# Design review: a minibinder against an Actinomycetota nucleoside deaminase

The starting design was an 88-residue minibinder set against a nucleoside deaminase from Actinomycetota. All structures and binding outcomes here were computed, and none was measured.

Target: MPADLDAAVHRAIELAAEARAAGDHPFGALLLLNGEVVAEAVNRVNSDGDLTAHAEAMLVRRLEQSGRLAELADGIVVASTEPCPMCVGAMFWAGARHVVFGLSAARLNELTRRPGADEVGFQITATELGARATPALTVEGPRCEDDAAKVHAGFWG

Starting design: SGRRLLDEGLSDDELVREFYRVLQENSPEMADRFAERVQNPEHRKQFLIMLKALLKKLRAMGAERMADEELRRHLMTAARRFLDPPPQ

This is the structural model for those sequences.
């Protein structure tokens, strides 16, 4: 069956909710290959005590540990939220070619930034960064953004 | 110094109270923010999971031989991550 990207984004959002329920940050990622979810990962920043344990990075590590990185070349990584530059780099080196995300980083920053506080983060989007890679990493989104934002309600403030 | 946090027998309540005490000694403002934030049970859970993971790592690194100032730096870093988490 062809992939339904909206359904895959909703599954990534469910993974984000699972991370939140476990006491980690609310982010999820999965690999969609030939229309099927074949690998899943969640944020483990608090559980592992590792500030780099983002969902996309954990997905890459899991695939590498199981000898399955080659699946990234033909698959679509689906993330609940726009990947940060660290994760774009990790996915690039792992051989990913396509990424789809739910919630944009811009909208996430609106949800997490305290009134009056400076914006913290990189000024480059995941789409721009991926397009500058050789070979390019196509990063597309936002998708199902209102639903993707809900999993963050009350978490950051 | 927060060395009591390295004891393995502390309850969740004892961990929160001892961490609060460390914050009070170093930054009363951060201590007030911490106390307010952990009133939310979900934030309290996030904190405890993060703190327990940190303490496990510190024990594995030989924290009993670590200088008090170094231990304090790890604890204050954890406090900042809890109070001002990066949006990731």
């Amino acid at each position: 069956m062809p992939a339904d990207l909206d359904a895959a984004v909703h599954r990534a959002i469910e993974l984000a909710a699972e991370a939140r329920a476990a006491g980690d940050h609310p982010f999820g990622a999965l690999l969609l290959l030939n229309g099927e979810v074949v690998a899943e990962a969640v944020n483990r920043v608090n559980s592992d005590g590792d500030l780099t344990a983002h969902a996309e990075a954990m997905l890459v590590r899991r695939l590498e540990q199981s000898g399955r990185l080659a699946e990234l070349a033909d698959g679509i990584v689906v993330a609940s939220t726009e990947p940060c530059p660290m994760c774009v780099g990790a996915m690039f080196w792992a051989g990913a070619r396509h990424v789809v995300f739910g919630l944009s980083a811009a909208r996430l920053n609106e949800l997490t930034r305290r009134p009056g506080a400076d914006e913290v983060g990189f000024q480059i989007t995941a789409t721009e960064l991926g397009a500058r890679a050789t070979p390019a990493l196509t990063v597309e989104g936002p998708r199902c953004e209102d639903d993707a934002a809900k999993v963050h309600a009350g978490f950051w403030g | 110094s927060g060395r009591r946090l390295l004891d393995e027998g502390l309850s969740d309540d004892e961990l929160v109270r001892e961490f609060y005490r460390v914050l009070q000694e170093n930054s009363p403002e951060m201590a007030d923010r911490f106390a307010e934030r952990v009133q939310n049970p979900e934030h309290r859970k996030q904190f405890l999971i993060m703190l327990k993971a940190l303490l496990k790592k510190l024990r594995a690194m030989g924290a009993e031989r670590m200088a008090d100032e170094e231990l304090r730096r790890h604890l204050m870093t954890a406090a900042r991550r809890f109070l001002d988490p990066p949006p990731q």

The binder met the target mainly through helix 3 and its C-terminal loop. On the helix, E42 formed a salt bridge with target R20, Q46 lay against target G23 and F155, and I49 and M50 rested on target N46. H43, K45 and K57 hydrogen-bonded to the target backbone. In the loop, P85 leaned on target W156, P87 on target L108 and T112, and Q88 on target H54 and C84.

Each candidate was built on the best design so far, called the reference, and compared with it. All substitutions were in the binder.

## R33->K + E42->I + K45->E + Q88->K

With these substitutions present, the binder's hold was predicted to loosen. Helix 3 lost the salt bridge to target R20 and the hydrogen bond to target A21. K33, on helix 2, no longer sat near the like charge of target R114, and K88 gained a salt bridge with target E56. The helix losses may have outweighed these gains, but the effects could not be separated.

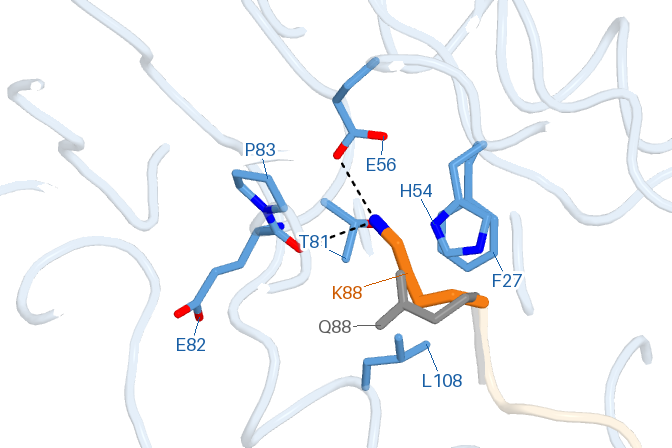
Q88->K near target F27, H54 and E56, with the old side chain gray, the new one orange and target residues blue. These views use one predicted model apiece and draw its polar contacts as dashes; the text counts only contacts that most of the models share.

## Q88->M

The Q88->M candidate was expected to keep the reference's affinity. Methionine lay against target H54 and C84 as glutamine had, and its backbone still bonded to target H25. The side-chain amide therefore seemed dispensable. Q88 stayed.

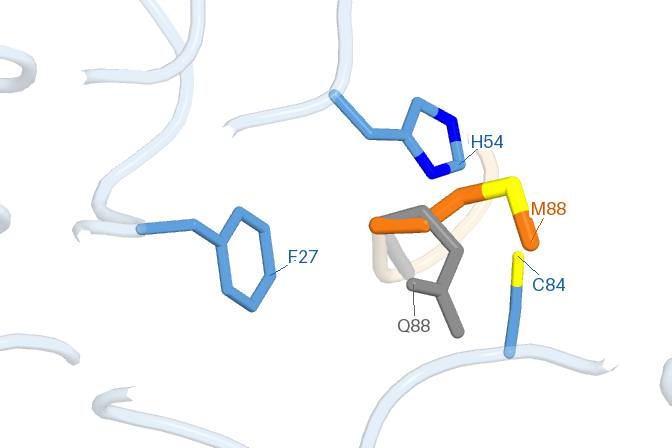
Q88->M with target F27, H54 and C84.

## A53->D

A53->D appeared to impair modelled binding. Both side chains on helix 3 only grazed target N46 through G49, but binder M50 and K57 lost their packing there. A carboxylate probably sat poorly beside target D48 and the nearby backbone carbonyls.

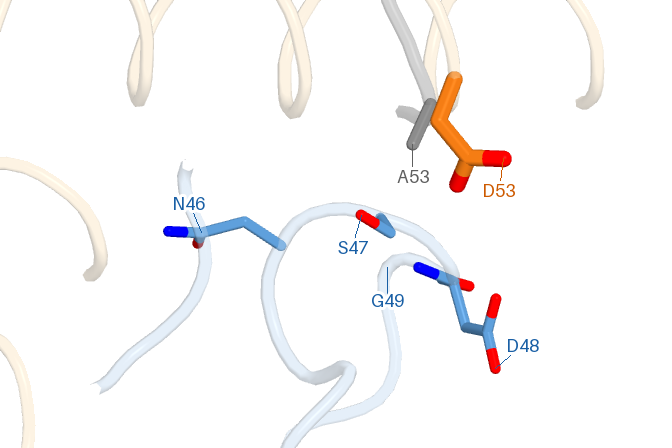
A53->D beside target N46, S47, D48 and G49.

## K57->E

For K57->E, predicted affinity was similar to the reference's. Glutamate gave up the lysine's hydrogen bonds to the backbone of target D48 and G49, while binder R37 and Q88 gained bonds elsewhere. Either the lysine contributed little or those gains compensated. K57 was retained.

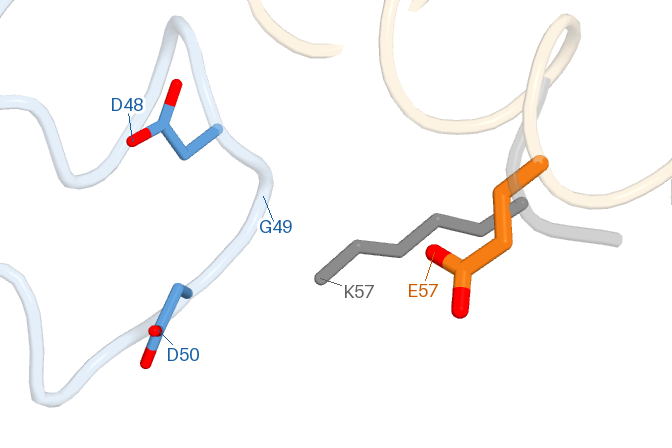
K57->E near target D48, G49 and D50.

## R37->F + E42->K + Q46->T + P86->K

Given this combination, the predicted hold loosened sharply, and the binder could not be placed reliably. R37 and P86 had been peripheral, whereas E42 had paired with target R20 and Q46 had covered target G23 and F155. Charge reversal beside R20 was a plausible cause, though not isolated here.

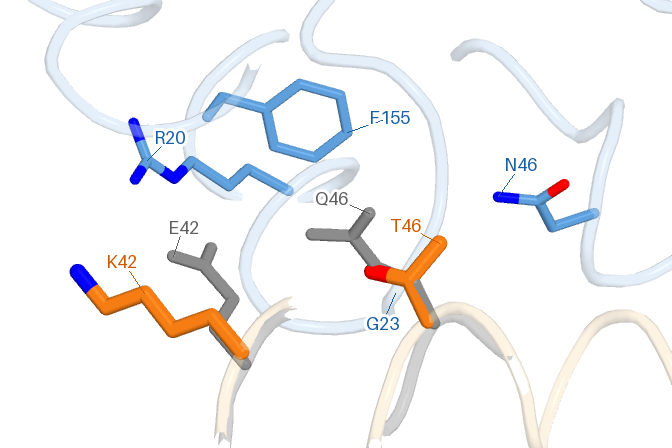
Q46->T and E42->K with target R20, G23, N46 and F155.

## M50->H

The M50->H candidate was predicted to bind about as well as the reference. Histidine rested on target N46 as methionine had, suggesting that this helix 3 position tolerated a polar ring. It was not adopted.

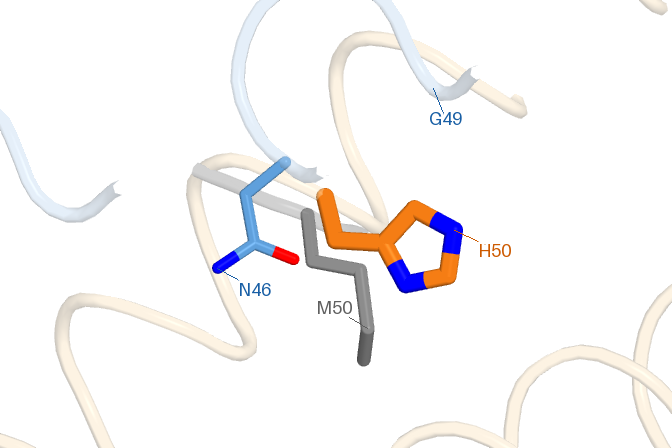
M50->H near target N46 and G49.

## E42->R

E42->R appeared to impair predicted binding severely, leaving no dependable bound arrangement. On its own, it replaced the acidic partner of target R20 with another positive charge. Losing the salt bridge and adding repulsion was the likely explanation.

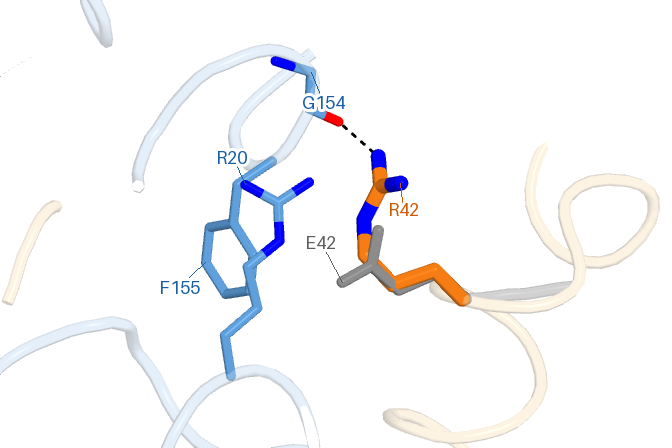
E42->R with target R20, G154 and F155.

## Q88->R

With Q88->R, computed affinity was higher, and this candidate became the reference. Arginine kept the contacts with target H25, H54 and C84, reached L108, and added hydrogen bonds to N43 and the backbone of E82. Its length and hydrogen-bond donors seemed to suit the pocket, even though binder H43, P85 and P87 lost some contacts.

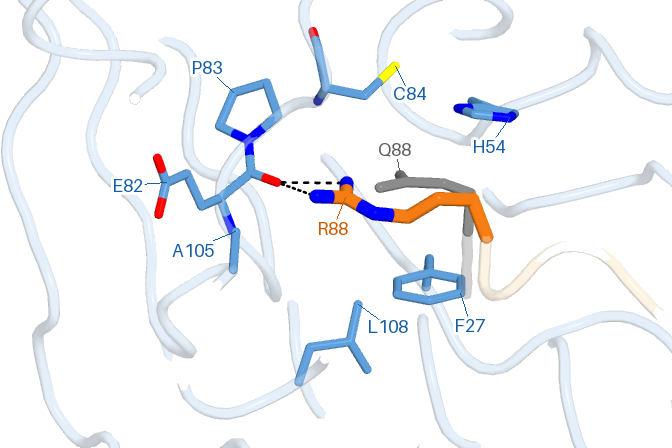
Q88->R among target F27, H54, E82, C84 and L108.

## D84->N

With D84->N in place, the hold was predicted to stay about the same. The loop aspartate had been within reach of target R114, and asparagine made no lasting contact. That charge pairing apparently mattered little, and D84 remained.

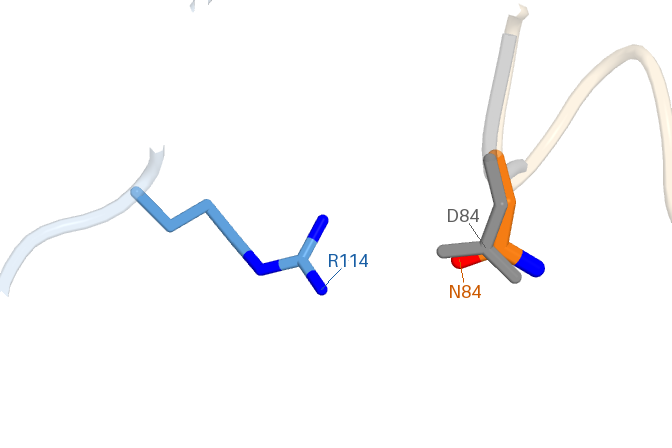
D84->N near target R114.

## M50->A

The M50->A candidate was expected to retain the reference's affinity. Even alanine touched target N46, so most of the methionine side chain seemed unnecessary for binding. The reference was unchanged.

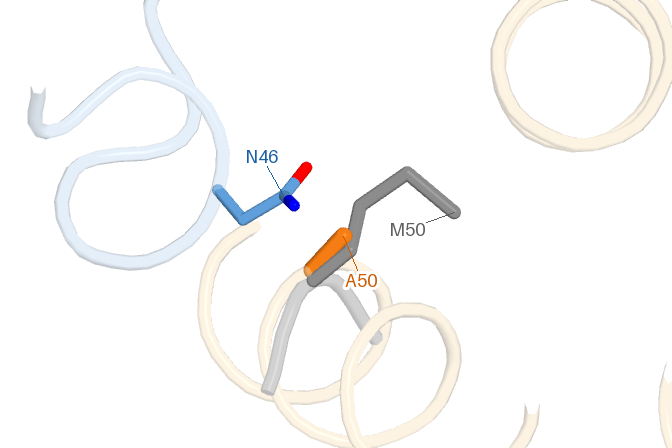
M50->A beside target N46.

## I49->V

I49->V appeared to improve modelled binding and was carried forward. Isoleucine had pressed against target G23, N46 and S47, while valine kept only N46 and S47. The shorter branched side chain may have seated helix 3 more comfortably, although the contacts alone did not explain the gain.

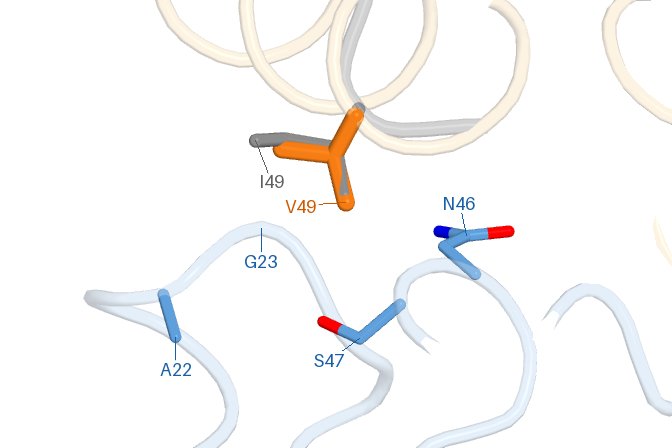
I49->V with target A22, G23, N46 and S47.

## Q46->I

For Q46->I, predicted affinity was close to the reference's. Isoleucine covered target G23 and F155 just as glutamine had, so this patch seemed to accept either a polar or a nonpolar partner. The candidate was set aside.

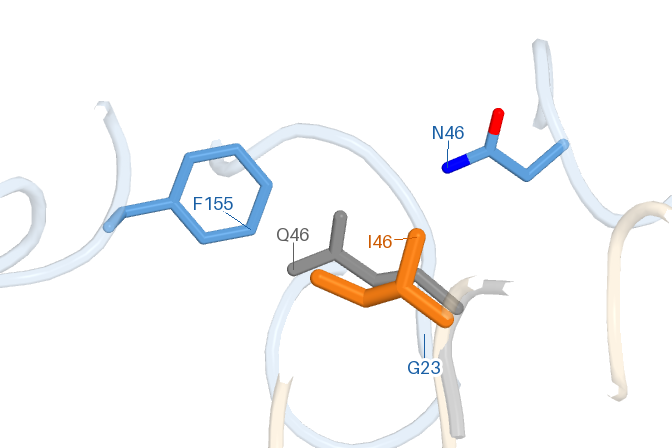
Q46->I against target G23, N46 and F155.

## Q46->I + R80->E + D84->F + P86->H

With these substitutions together, the hold was predicted to tighten, and all were carried into the new reference. I46 kept the same partners, and position 80 on helix 4 stayed clear of the target. F84 gave up a salt bridge with target R114, while H86 only brushed target H25, V120 and W156.

Binder P85 and P87 now lay against target W156, and H43 bonded to the backbone of target G154. A better-seated loop might explain the gain, but no single substitution could be credited, and Q46->I alone had been neutral.

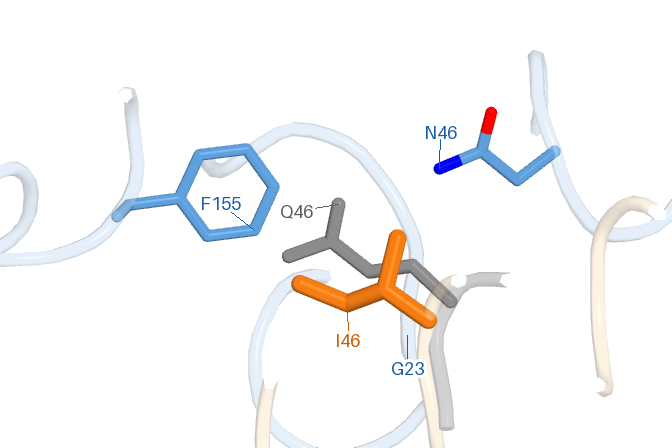
Q46->I with target G23, N46 and F155.

## E42->D + V49->T + P85->D + P87->S

This candidate was predicted to lose much of its affinity and was dropped. D42 preserved the salt bridge with target R20, and T49 added a hydrogen bond to the backbone of target A22. Replacing the prolines, however, removed close contact with target L108, T112 and W156. Polar, more flexible residues probably suited that largely nonpolar surface poorly, though their share of the loss was not isolated.

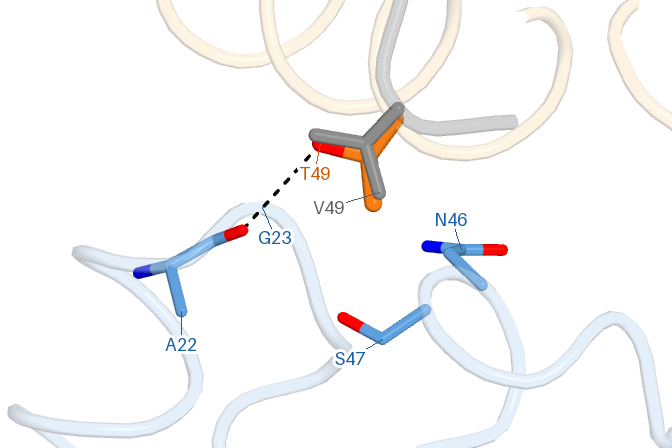
V49->T with target A22, G23, N46 and S47.

## A53->H

A53->H appeared to weaken modelled binding. Where alanine had hardly made contact, histidine lay against target D48 and G49 and bonded to the backbone of S47 and D48. Meanwhile binder P87 lost target W156. As with aspartate, a larger side chain here may have shifted the binder, costing more than any new bonds repaid.

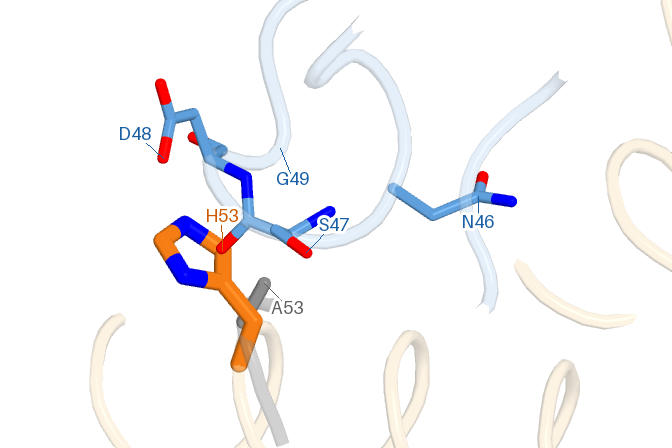
A53->H beside target N46, S47, D48 and G49.

## V49->A

With V49->A, computed affinity was far lower. Alanine only skimmed target G23 and N46, losing valine's fit against N46 and S47, and binder R88 lost target C84. Taken with the isoleucine result, this suggested a narrow size preference: valine filled a space that alanine left open.

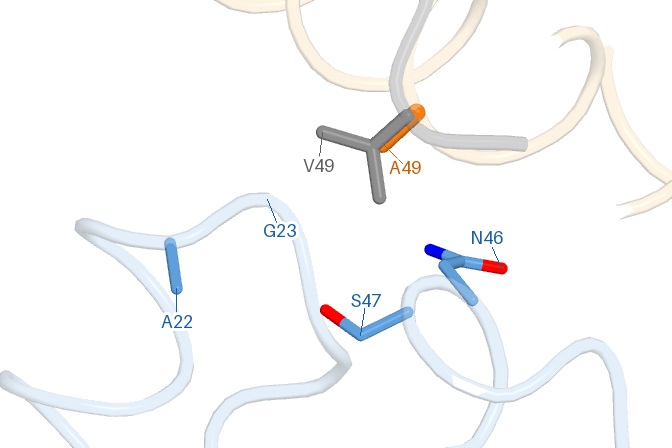
V49->A with target A22, G23, N46 and S47.

## E42->D + I46->Q + A53->S + H86->Y

Under this combination, the hold was predicted to loosen. D42 still paired with target R20, and Q46 still covered target G23 and F155. S53 added a bond to the backbone of target G49, and Y86 settled on target V120. The contacts did not account for the decline, although it was consistent with the earlier losses on enlarging A53.

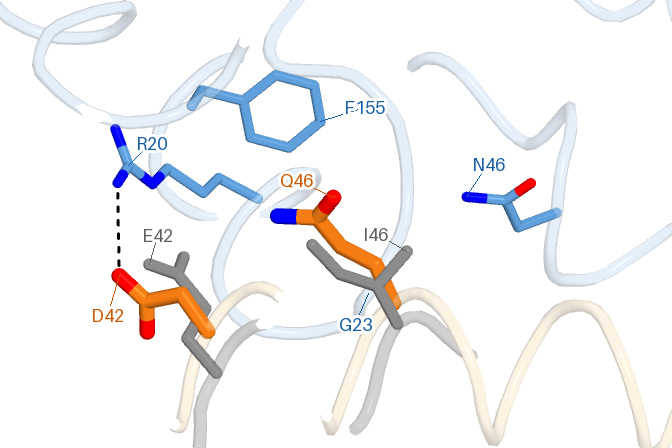
I46->Q and E42->D with target R20, G23, N46 and F155.

## A53->L + K57->E + F84->Y + R88->K

This candidate was expected to lose a great deal of affinity. L53 pressed on target D48, E57 lost the bond to target G49, and Y84 remained marginal. K88 kept the bond to target E82 and gained F27 and N43, but lost C84. Since K57->E had been neutral on an earlier reference, bulk at 53 and the loss of arginine at 88 were likelier causes, though neither was isolated.

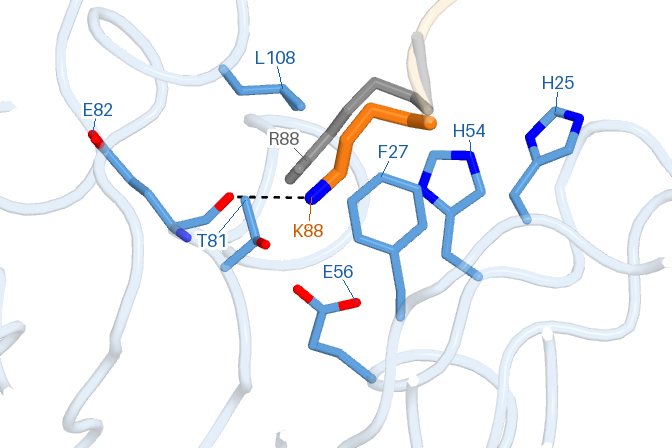
R88->K among target H25, F27, H54, E56 and E82.

## The final design

The best design carried Q46->I + I49->V + R80->E + D84->F + P86->H + Q88->R. It was predicted to bind far better than the start, with a confidently modelled interface.

Final design: SGRRLLDEGLSDDELVREFYRVLQENSPEMADRFAERVQNPEHRKIFLVMLKALLKKLRAMGAERMADEELRRHLMTAAERFLFPHPR

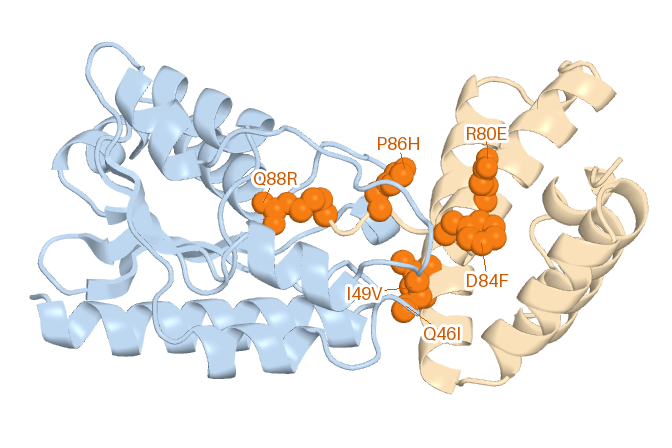
The final complex, with the target pale blue, the binder pale orange and side chains that differ from the start as orange spheres.

## What the target wants from a binder

The predictions favored an interface carried by helix 3 and the C-terminal loop. Single substitutions gave the clearest guidance: an acidic residue at binder position 42 facing target R20, valine at 49 against target N46 and S47, and alanine at 53 beside target D48. At 88 they favored arginine, lying against target H54 and C84 and bonding to the backbone of E82.

Evidence from combinations supported keeping binder P85 and P87 against target W156, L108 and T112, and retaining I46, E80, F84 and H86 as a group. Binder positions 46, 50, 57 and 84 tolerated the single substitutions tried.

The predictions argued against a positive charge at 42, alanine at 49 and larger side chains at 53. Added hydrogen bonds were a poor guide by themselves, since several candidates gained them while losing predicted affinity.